# Mutating a nanobody against an ArsR family regulator

The target is an ArsR family transcriptional regulator from an Acidobacteriota bacterium. Its binding site is mostly helical and brings together residues from the beginning, middle and end of the chain shown.

Target sequence: MTDTELRELQRVTLDEVERGQILLVLANAYPRRLTPKVLRYLLKKRCYDLDSDNLDFHMEYLREKGGWVSIEGCEGSGQARPVRITPAGIDLIDSAS

The binder is a nanobody (VHH) of 119 residues.

Starting sequence: QVKLQESGGGLVQPGGSLRLSCASSVPLISLDATGWYRQAPGKQRELVAGITSTGTTFYADSVKGRFTISRDDAKNTVFLQMNSLTTEDTAVYYCNALQRAEDPYLAYWGQGTQVTVSS

Folding the sequences together gives this model.
Amino acid sequence: MTDTELRELQRVTLDEVERGQILLVLANAYPRRLTPKVLRYLLKKRCYDLDSDNLDFHMEYLREKGGWVSIEGCEGSGQARPVRITPAGIDLIDSAS
Amino acid sequence: QVKLQESGGGLVQPGGSLRLSCASSVPLISLDATGWYRQAPGKQRELVAGITSTGTTFYADSVKGRFTISRDDAKNTVFLQMNSLTTEDTAVYYCNALQRAEDPYLAYWGQGTQVTVSS
């Protein structure tokens, strides 16, 4: 069965789209923070099935690359690390073209 | 954020035609690509047709020659003309649009519109 996706016409990776979806879900929740568990659930409802490690990778990438998300708590602590889109992340979405 | 609104679905007999519309809240030129997916009960979602901002088109093999994607930039609307419909085309059809935001790539979805092909 074909796996053709619209993003492939633009040579866009799944990682890039997954990071975009993370921002969009967090923007809808702004200013509220979401735990990674809730975020994974909402992403899965949008047909983006990320495991915990992949989600953690994307959240850290988004934080480090552009400050587009804010993450509470210590990395690797085993505790929930609530995450929120920042104003810079909202500006990124609003300025996309 | 981009909002997409589908319309034009409904019930049609085999051999008939339907035209789906997807209205965008932003100019289509600001979207890198738009397209139509469909999902039948118990099946995976599949890309049916796509069109890029430069006008390049894609069609799934199952719809080539029967479906035509087009866009009207003045109306901020993408269309899917569906001809020679069969029961195999019965599905919920979703509009999808892509927009680059530096590194992240934003994918927007409409709510879906039901197309039912039945005698």
């Amino acid at each position: 069965m074909t796996d053709t996706e619209l993003r492939e016409l633009q040579r866009v990776t799944l990682d890039e789209v997954e990071r975009g979806q993370i921002l969009l879900v967090l923007a809808n929740a702004y200013p509220r923070r979401l735990t990674p568990k809730v975020l994974r659930y909402l992403l899965k409802k949008r047909c983006y099935d990320l495991d915990s490690d992949n989600l953690d990778f994307h959240m850290e990438y988004l934080r480090e690359k552009g400050g587009w998300v804010s993450i509470e708590g210590c990395e690797g602590s085993g505790q929930a690390r609530p995450v929120r889109i920042t104003p810079a992340g909202i500006d990124l979405i609003d300025s996309a073209s | 954020q981009v909002k997409l609104q589908e319309s034009g679905g409904g019930l049609v007999q085999p051999g008939g035609s339907l035209r789906l519309s997807c209205a965008s809240s932003v100019p289509l030129i600001s979207l890198d690509a738009t397209g139509w997916y469909r999902q039948a009960p118990g099946k995976q979602r599949e890309l049916v047709a796509g069109i890029t901002s430069t006008g390049t088109t894609f069609y799934a093999d199952s719809v080539k020659g029967r479906f035509t994607i087009s866009r009207d930039d003045a109306k901020n609307t993408v269309f899917l003309q569906m001809n020679s419909l069969t029961t195999e085309d019965t599905a919920v059809y979703y509009c999808n649009a892509l927009q680059r935001a530096e590194d992240p790539y934003l994918a927007y979805w409409g709510q879906g519109t039901q197309v039912t092909v039945s005698s």

Residues are numbered sequentially along each chain, not by an antibody convention. Every structure and every effect on binding described here is a computational estimate, not a measurement.

In the starting model, the binder's CDR1 and CDR2 loops and nearby framework meet the target between Thr4 and Gln10, while CDR3 reaches across Glu16 to Leu24 and the C-terminal end. Each variant is made from, and compared with, the parent sequence, meaning the best design so far.

## Y108V

Binder Tyr108, at the end of CDR3, rests against target Leu24. As far as predicted binding goes, Y108V is highly detrimental, and the parent sequence stands. The variant cannot be placed reliably on the target. Valine is hydrophobic, but may be too short to cover the leucine as the ring does.

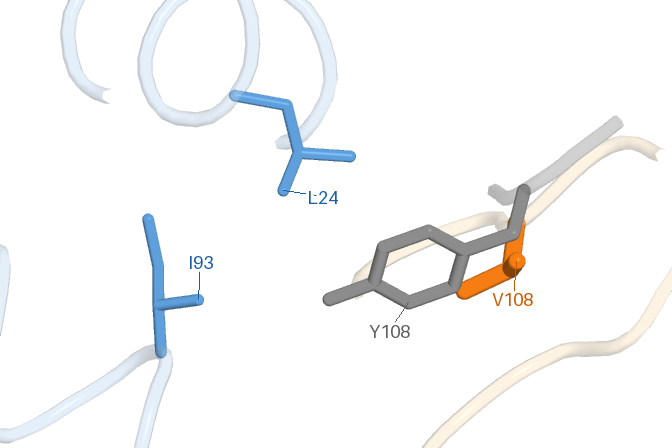
Y108V near target Leu24 and Ile93, with the old side chain gray, the new one orange and target residues blue. In every panel, a dashed line is a polar contact in that particular model; the text follows the consensus of the predictions, so the two can differ.

## L98D

Leu98, in the binder's CDR3, contacts target Leu6 and Arg7. Given L98D, predicted binding drops sharply, so leucine stays. No dependable pose emerges. Although aspartate could in principle pair with the arginine, burying a charge beside target Leu6 probably costs more than such a pair would return.

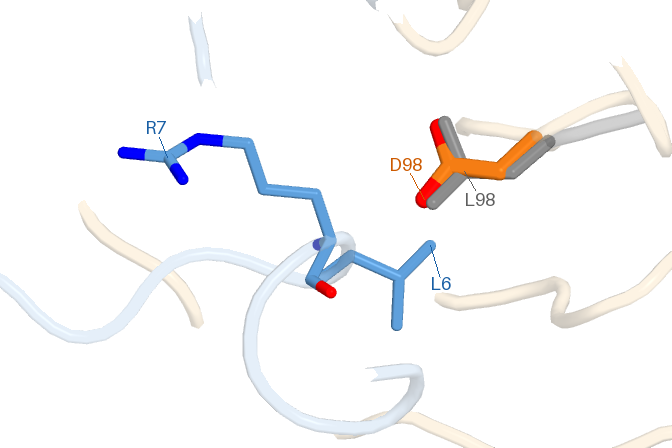
L98D laid onto the earlier design's pose, beside target Leu6 and Arg7.

## Q99A and D103R

In CDR3, binder Gln99 hydrogen-bonds to the backbone of target Ala96. Binder Asp103 forms a salt bridge with target Arg19 and a hydrogen bond with Tyr61, close to the like-charged Glu16. The double variant is predicted to engage the target far less strongly than the parent sequence, and is set aside. Its contacts are uncertain. The cause could be alanine's lack of a polar group, repulsion between the new arginine and target Arg19, or both.

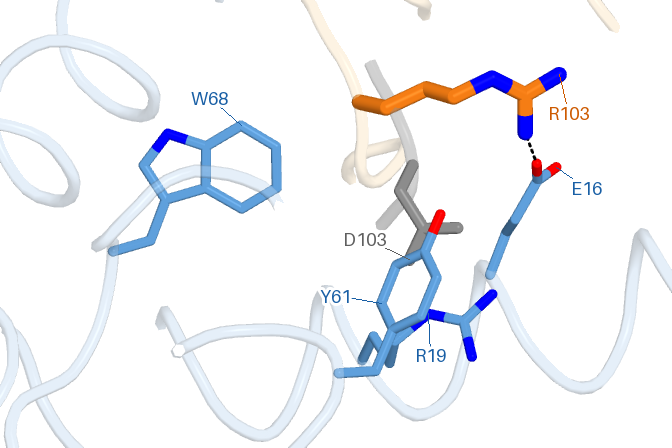
D103R among target Glu16, Arg19, Tyr61 and Trp68.

## D32E and Q99L

The backbone of binder Asp32, in CDR1, hydrogen-bonds to target Gln10, while binder Gln99 lies against target Ala96 and Ser97. For modelled binding, D32E with Q99L is very harmful, and neither is kept. The model settles on no clear arrangement. Removing the glutamine amide is again a possible cause, but its effect cannot be separated from that of the longer acid.

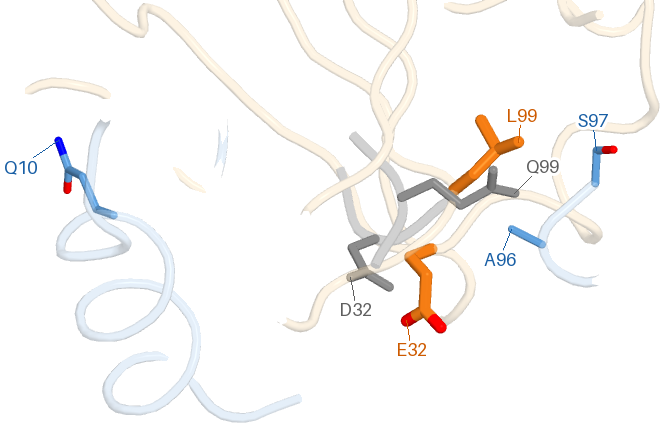
Q99L and D32E with target Gln10, Ala96 and Ser97.

## T34V and D103R

Binder Thr34, in CDR1, only grazes target Leu6, and binder Asp103 pairs with target Arg19. With T34V and D103R, computed binding falls steeply, and the parent sequence is unchanged. There is no trustworthy pose to inspect. Both variants containing D103R fare badly, which casts suspicion on the charge reversal, although it is never tested alone.

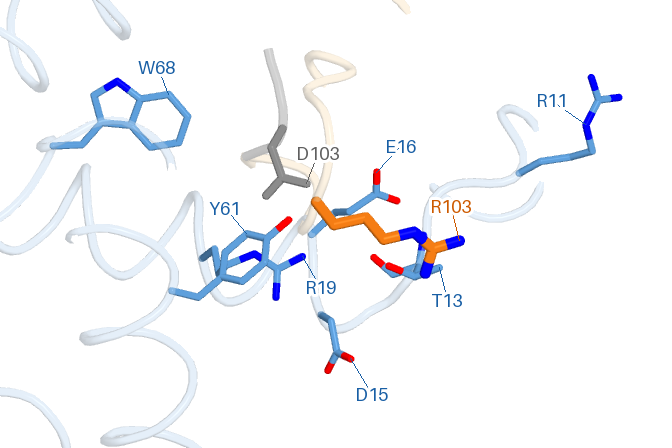
D103R laid onto the earlier design's pose, with target residues including Glu16, Arg19, Tyr61 and Trp68.

## R100K

Arg100, in the binder's CDR3, makes a salt bridge with target Glu16. The R100K variant is predicted to engage the target more strongly, and becomes the parent sequence.

Lysine keeps the positive charge but gives up the bridge, merely brushing target Ala96 and Ser97. These contacts do not explain the gain. They do suggest that the bridge is dispensable, as can happen when both charges are well solvated apart.

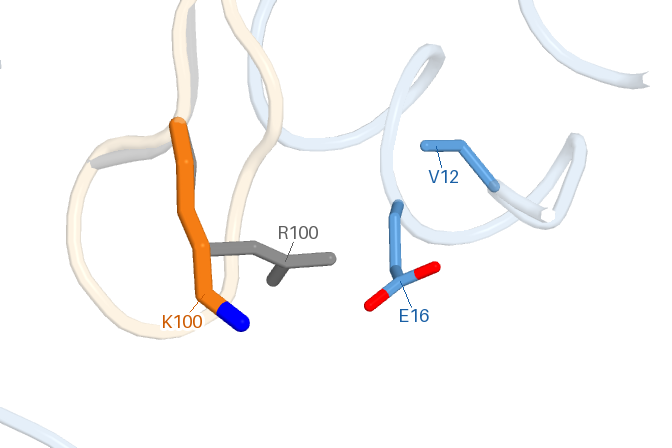
R100K with target Val12 and Glu16.

## F58Y and D103E

Binder Phe58, in CDR2, lies against target Thr4 and Leu9. Binder Asp103 still pairs with target Arg19 and touches Tyr61. In terms of predicted binding, F58Y with D103E is beneficial, and both mutations are carried forward.

The new residues keep the same partners, and binder Glu103 remains near the negative charge of target Glu16. A longer acid may reach the arginine more comfortably, or the tyrosine hydroxyl may suit a partly exposed position. Neither mutation can be credited separately.

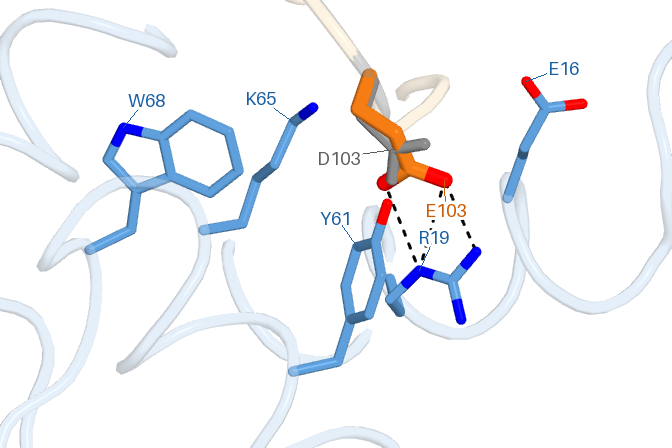
D103E among target Glu16, Arg19, Tyr61, Lys65 and Trp68.

## G50M and A101V

Binder Gly50, in CDR2, makes marginal contact with target Leu6 and Leu9, and binder Ala101, in CDR3, sits against target Leu92. Given G50M and A101V, expected binding declines greatly, so both are discarded. The variant has no well-defined position on the target. Each mutation adds bulk, and either could crowd a close fit.

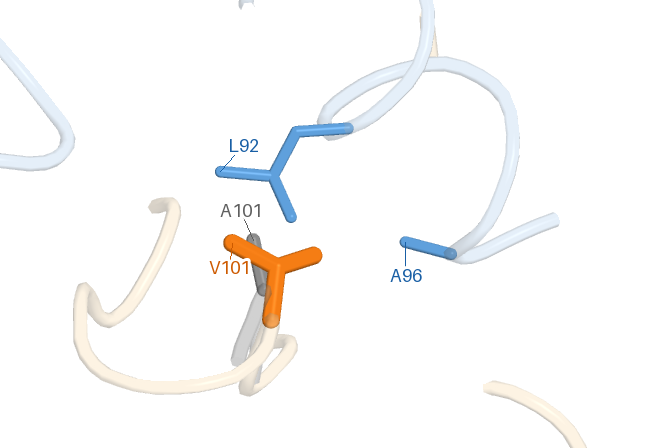
A101V beside target Leu92 and Ala96.

## N96L

At the base of CDR3, binder Asn96 contacts target Leu6. The N96L variant is modelled as engaging the target less strongly than the parent sequence, and is not retained. The binder adopts a different pose, with the new leucine against target Val12. This shift suggests that leucine fits poorly into the original arrangement, despite the hydrophobic neighbor.

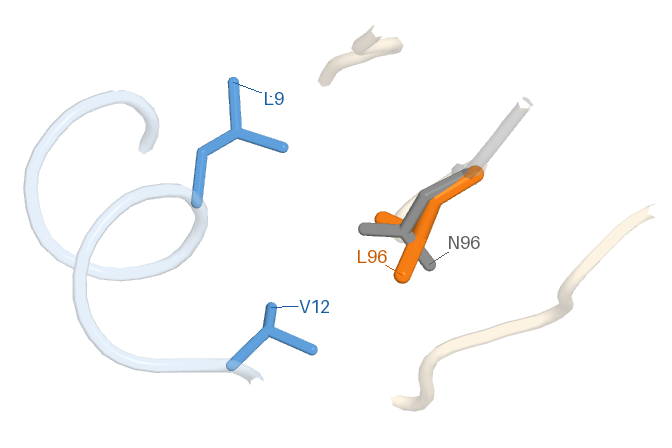
N96L with target Leu9 and Val12, the old binder laid onto the new pose.

## G35A

Gly35, in the binder's CDR1, lightly touches target Leu6. Where predicted binding is concerned, G35A is detrimental, and glycine remains.

The alanine finds no lasting partner. Binder Tyr37, in the framework, loses its hydrogen bonds to target Glu5 and the Leu6 backbone, along with its packing against Leu6, while binder Tyr58 gains contact with target Glu5. Even a methyl group seems enough to displace this stretch of the target.

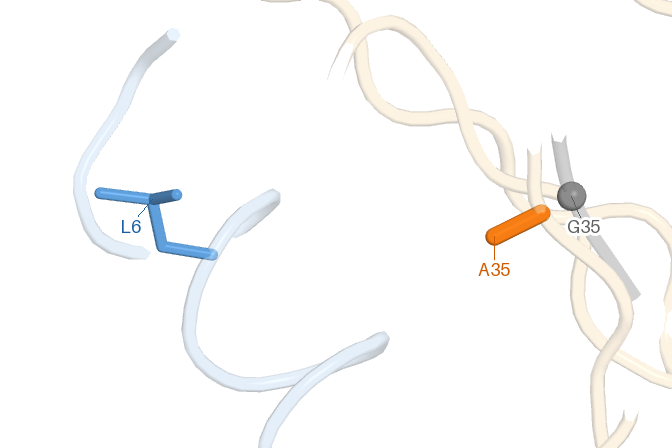
G35A next to target Leu6.

## L98M

Binder Leu98 still sits against target Leu6 and Arg7. With L98M, computed binding drops, and the parent sequence is kept. Methionine only skims target Val17, and a hydrogen bond appears between binder Trp109 and target Tyr48. Taken with L98D, this suggests that the position depends on leucine's branched shape as well as its hydrophobicity.

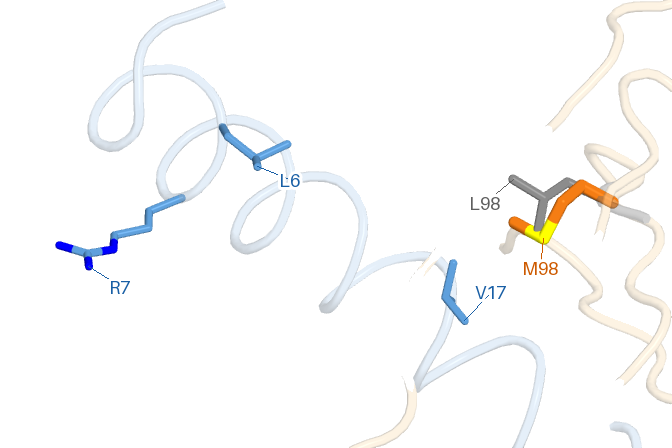
L98M with target Leu6, Arg7 and Val17.

## G35F

This mutation puts an aromatic ring in place of binder Gly35, which is just within reach of target Leu6. The G35F variant is expected to hold the target less strongly than the parent sequence, and is dropped.

Phenylalanine makes only glancing contact with target Leu6 and Gln10. Binder Tyr37 again loses its hydrogen bonds and binder Ala33 leaves target Leu6, although binder Lys100 gains a salt bridge to target Glu16. Since small and large replacements both disturb Tyr37, position 35 probably works best without a side chain.

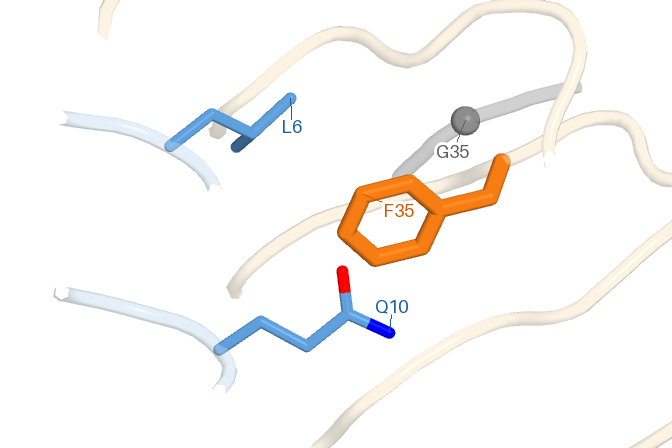
G35F near target Leu6 and Gln10.

## T52L

Binder Thr52, in CDR2, contacts target Leu9 and Gln10 in the parent sequence. As far as modelled binding goes, T52L is severely detrimental, so threonine stays.

The leucine touches only target Leu9. Binder Ala33 loses target Leu6, and the hydrogen bonds from binder Tyr37 disappear. New links from binder Lys100 to target Glu16 and from binder Trp109 to target Tyr48 evidently do not compensate. The larger side chain may push the target's N-terminal segment out of position.

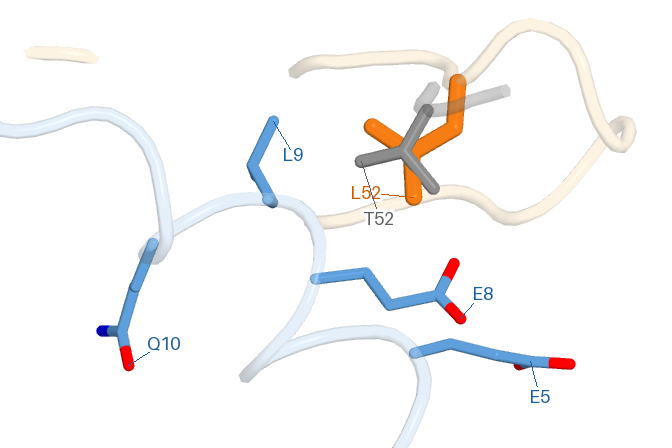
T52L with target Glu5, Glu8, Leu9 and Gln10.

## T57I

Thr57, in the binder's CDR2, has no persistent contact with the target. Given T57I, predicted binding rises, and the mutation joins the parent sequence.

Isoleucine makes no such contact either, but the backbone of binder Ser53 now hydrogen-bonds to target Gln10. The benefit is presumably indirect, perhaps through an adjustment in the shape of CDR2.

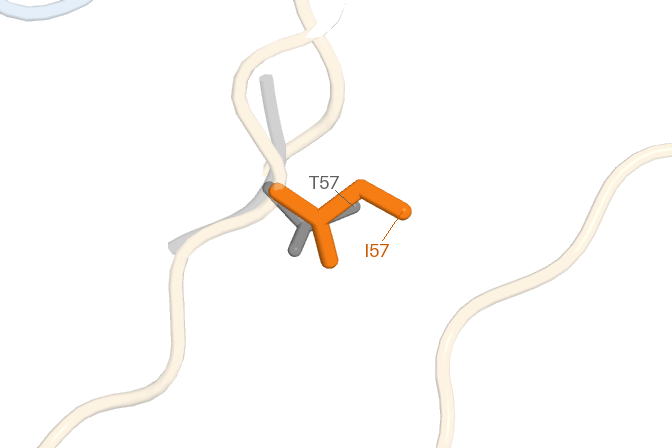
T57I, with no target residue close enough to be drawn.

## L106F

Binder Leu106, in CDR3, fits against target Gly20, Leu24 and Ile93. The L106F variant is predicted to engage the target more weakly than the parent sequence, and is not adopted.

The ring keeps those partners and adds target Leu23 and Ala96, and binder Glu103 gains contact with target Trp68. However, binder Pro104 loses target Leu23. Phenylalanine may win its extra contacts at the expense of the loop's overall fit.

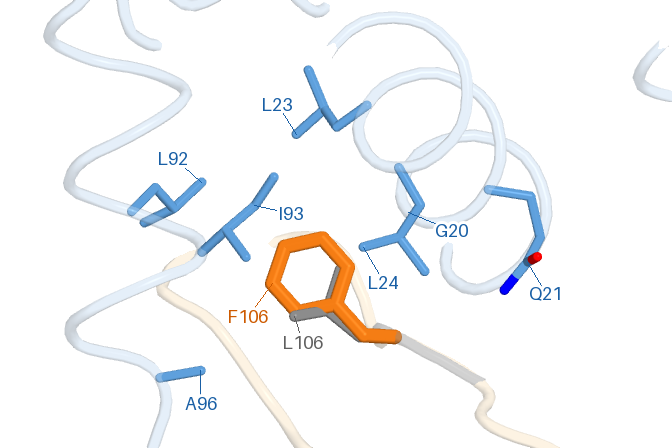
L106F among target residues including Gly20, Leu23, Leu24, Ile93 and Ala96.

## A33D and L98D

Binder Ala33, in CDR1, touches target Leu6 and Gln10, and binder Leu98 touches target Leu6 and Arg7. For computed binding, A33D with L98D is strongly unfavorable, and both are rejected. No credible pose results, plausibly because the charges flank a hydrophobic leucine. L98D alone is already very damaging in the starting design, so the part played by A33D is unknown.

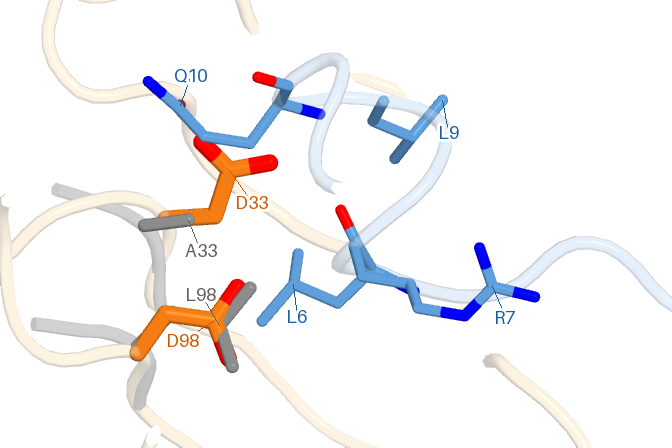
A33D and L98D laid onto the earlier design's pose, with target Leu6, Arg7, Leu9 and Gln10.

## L106S

Binder Leu106 covers the nonpolar patch formed by target Gly20, Leu24 and Ile93. With L106S, modelled binding falls a long way, and leucine is retained. The binder's placement becomes uncertain. A small, polar serine probably leaves the patch unfilled, and the phenylalanine result suggests that leucine is about the size that fits.

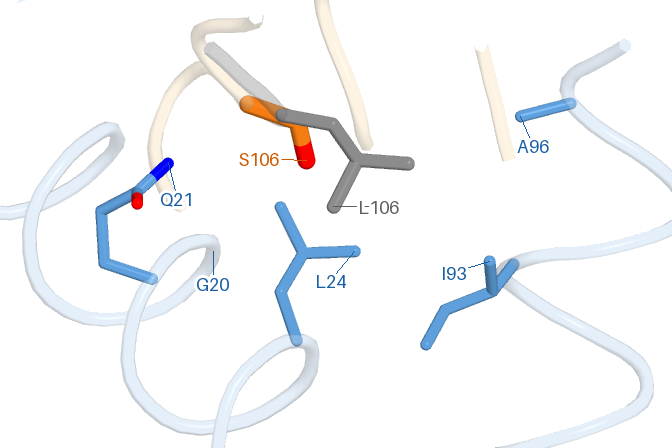
L106S laid onto the earlier design's pose, near target Gly20, Gln21, Leu24, Ile93 and Ala96.

## P104N

Pro104, in the binder's CDR3, nestles among target Arg19, Leu23, Trp68 and Leu92. The P104N variant is computed to engage the target much less strongly than the parent sequence, so proline stays. The new contacts cannot be assigned with confidence. Asparagine likely sacrifices both nonpolar packing and the backbone restraint that proline gives the loop.

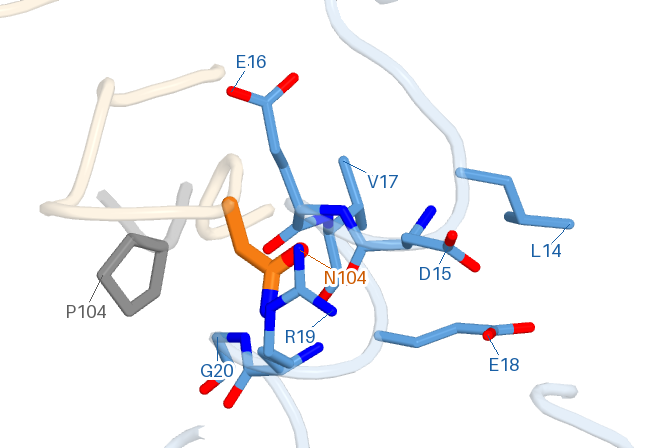
P104N laid onto the earlier design's pose, beside target residues Leu14 through Gly20.

## The resulting design

The best design carries T57I, F58Y, R100K and D103E. Its predicted binding is far better than that of the starting sequence, and its interface is modelled with confidence.

Final sequence: QVKLQESGGGLVQPGGSLRLSCASSVPLISLDATGWYRQAPGKQRELVAGITSTGTIYYADSVKGRFTISRDDAKNTVFLQMNSLTTEDTAVYYCNALQKAEEPYLAYWGQGTQVTVSS

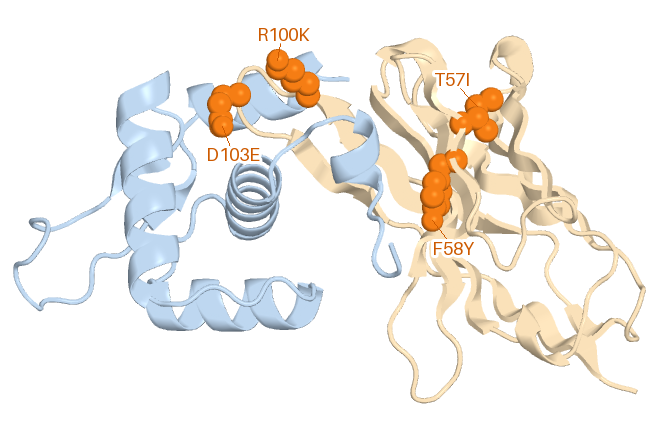
The whole final complex, with the target pale blue, the binder pale orange and the side chains changed by T57I, F58Y, R100K and D103E as orange spheres.

## What this target wants from a binder

The predictions favor a CDR3 with closely fitted hydrophobic side chains. Binder Leu98 meets target Leu6, binder Pro104 sits among target Leu23, Trp68 and Leu92, and binder Leu106 and Tyr108 cover target Leu24. Around these, the favored binder has an acid at position 103 facing target Arg19, and lysine rather than arginine at 100. It also keeps Gln99 and Ala101, although the evidence for positions 99, 101 and 103 comes only from paired mutations.

The target's N-terminal segment appears to need room. On the binder, the predictions favor Gly35 and the compact Thr52, which leave Tyr37 able to hydrogen-bond to target Glu5 and the Leu6 backbone. An aromatic ring at binder position 58 covers target Thr4 and Leu9, and binder Ile57 seems to help indirectly.

The models argue against adding charge beside target Leu6, placing a positive residue opposite target Arg19, crowding the small positions, and changing the size or shape of the hydrophobic CDR3 residues. In these variants, an extra salt bridge or hydrogen bond does not improve predicted binding when established contacts are lost along with it.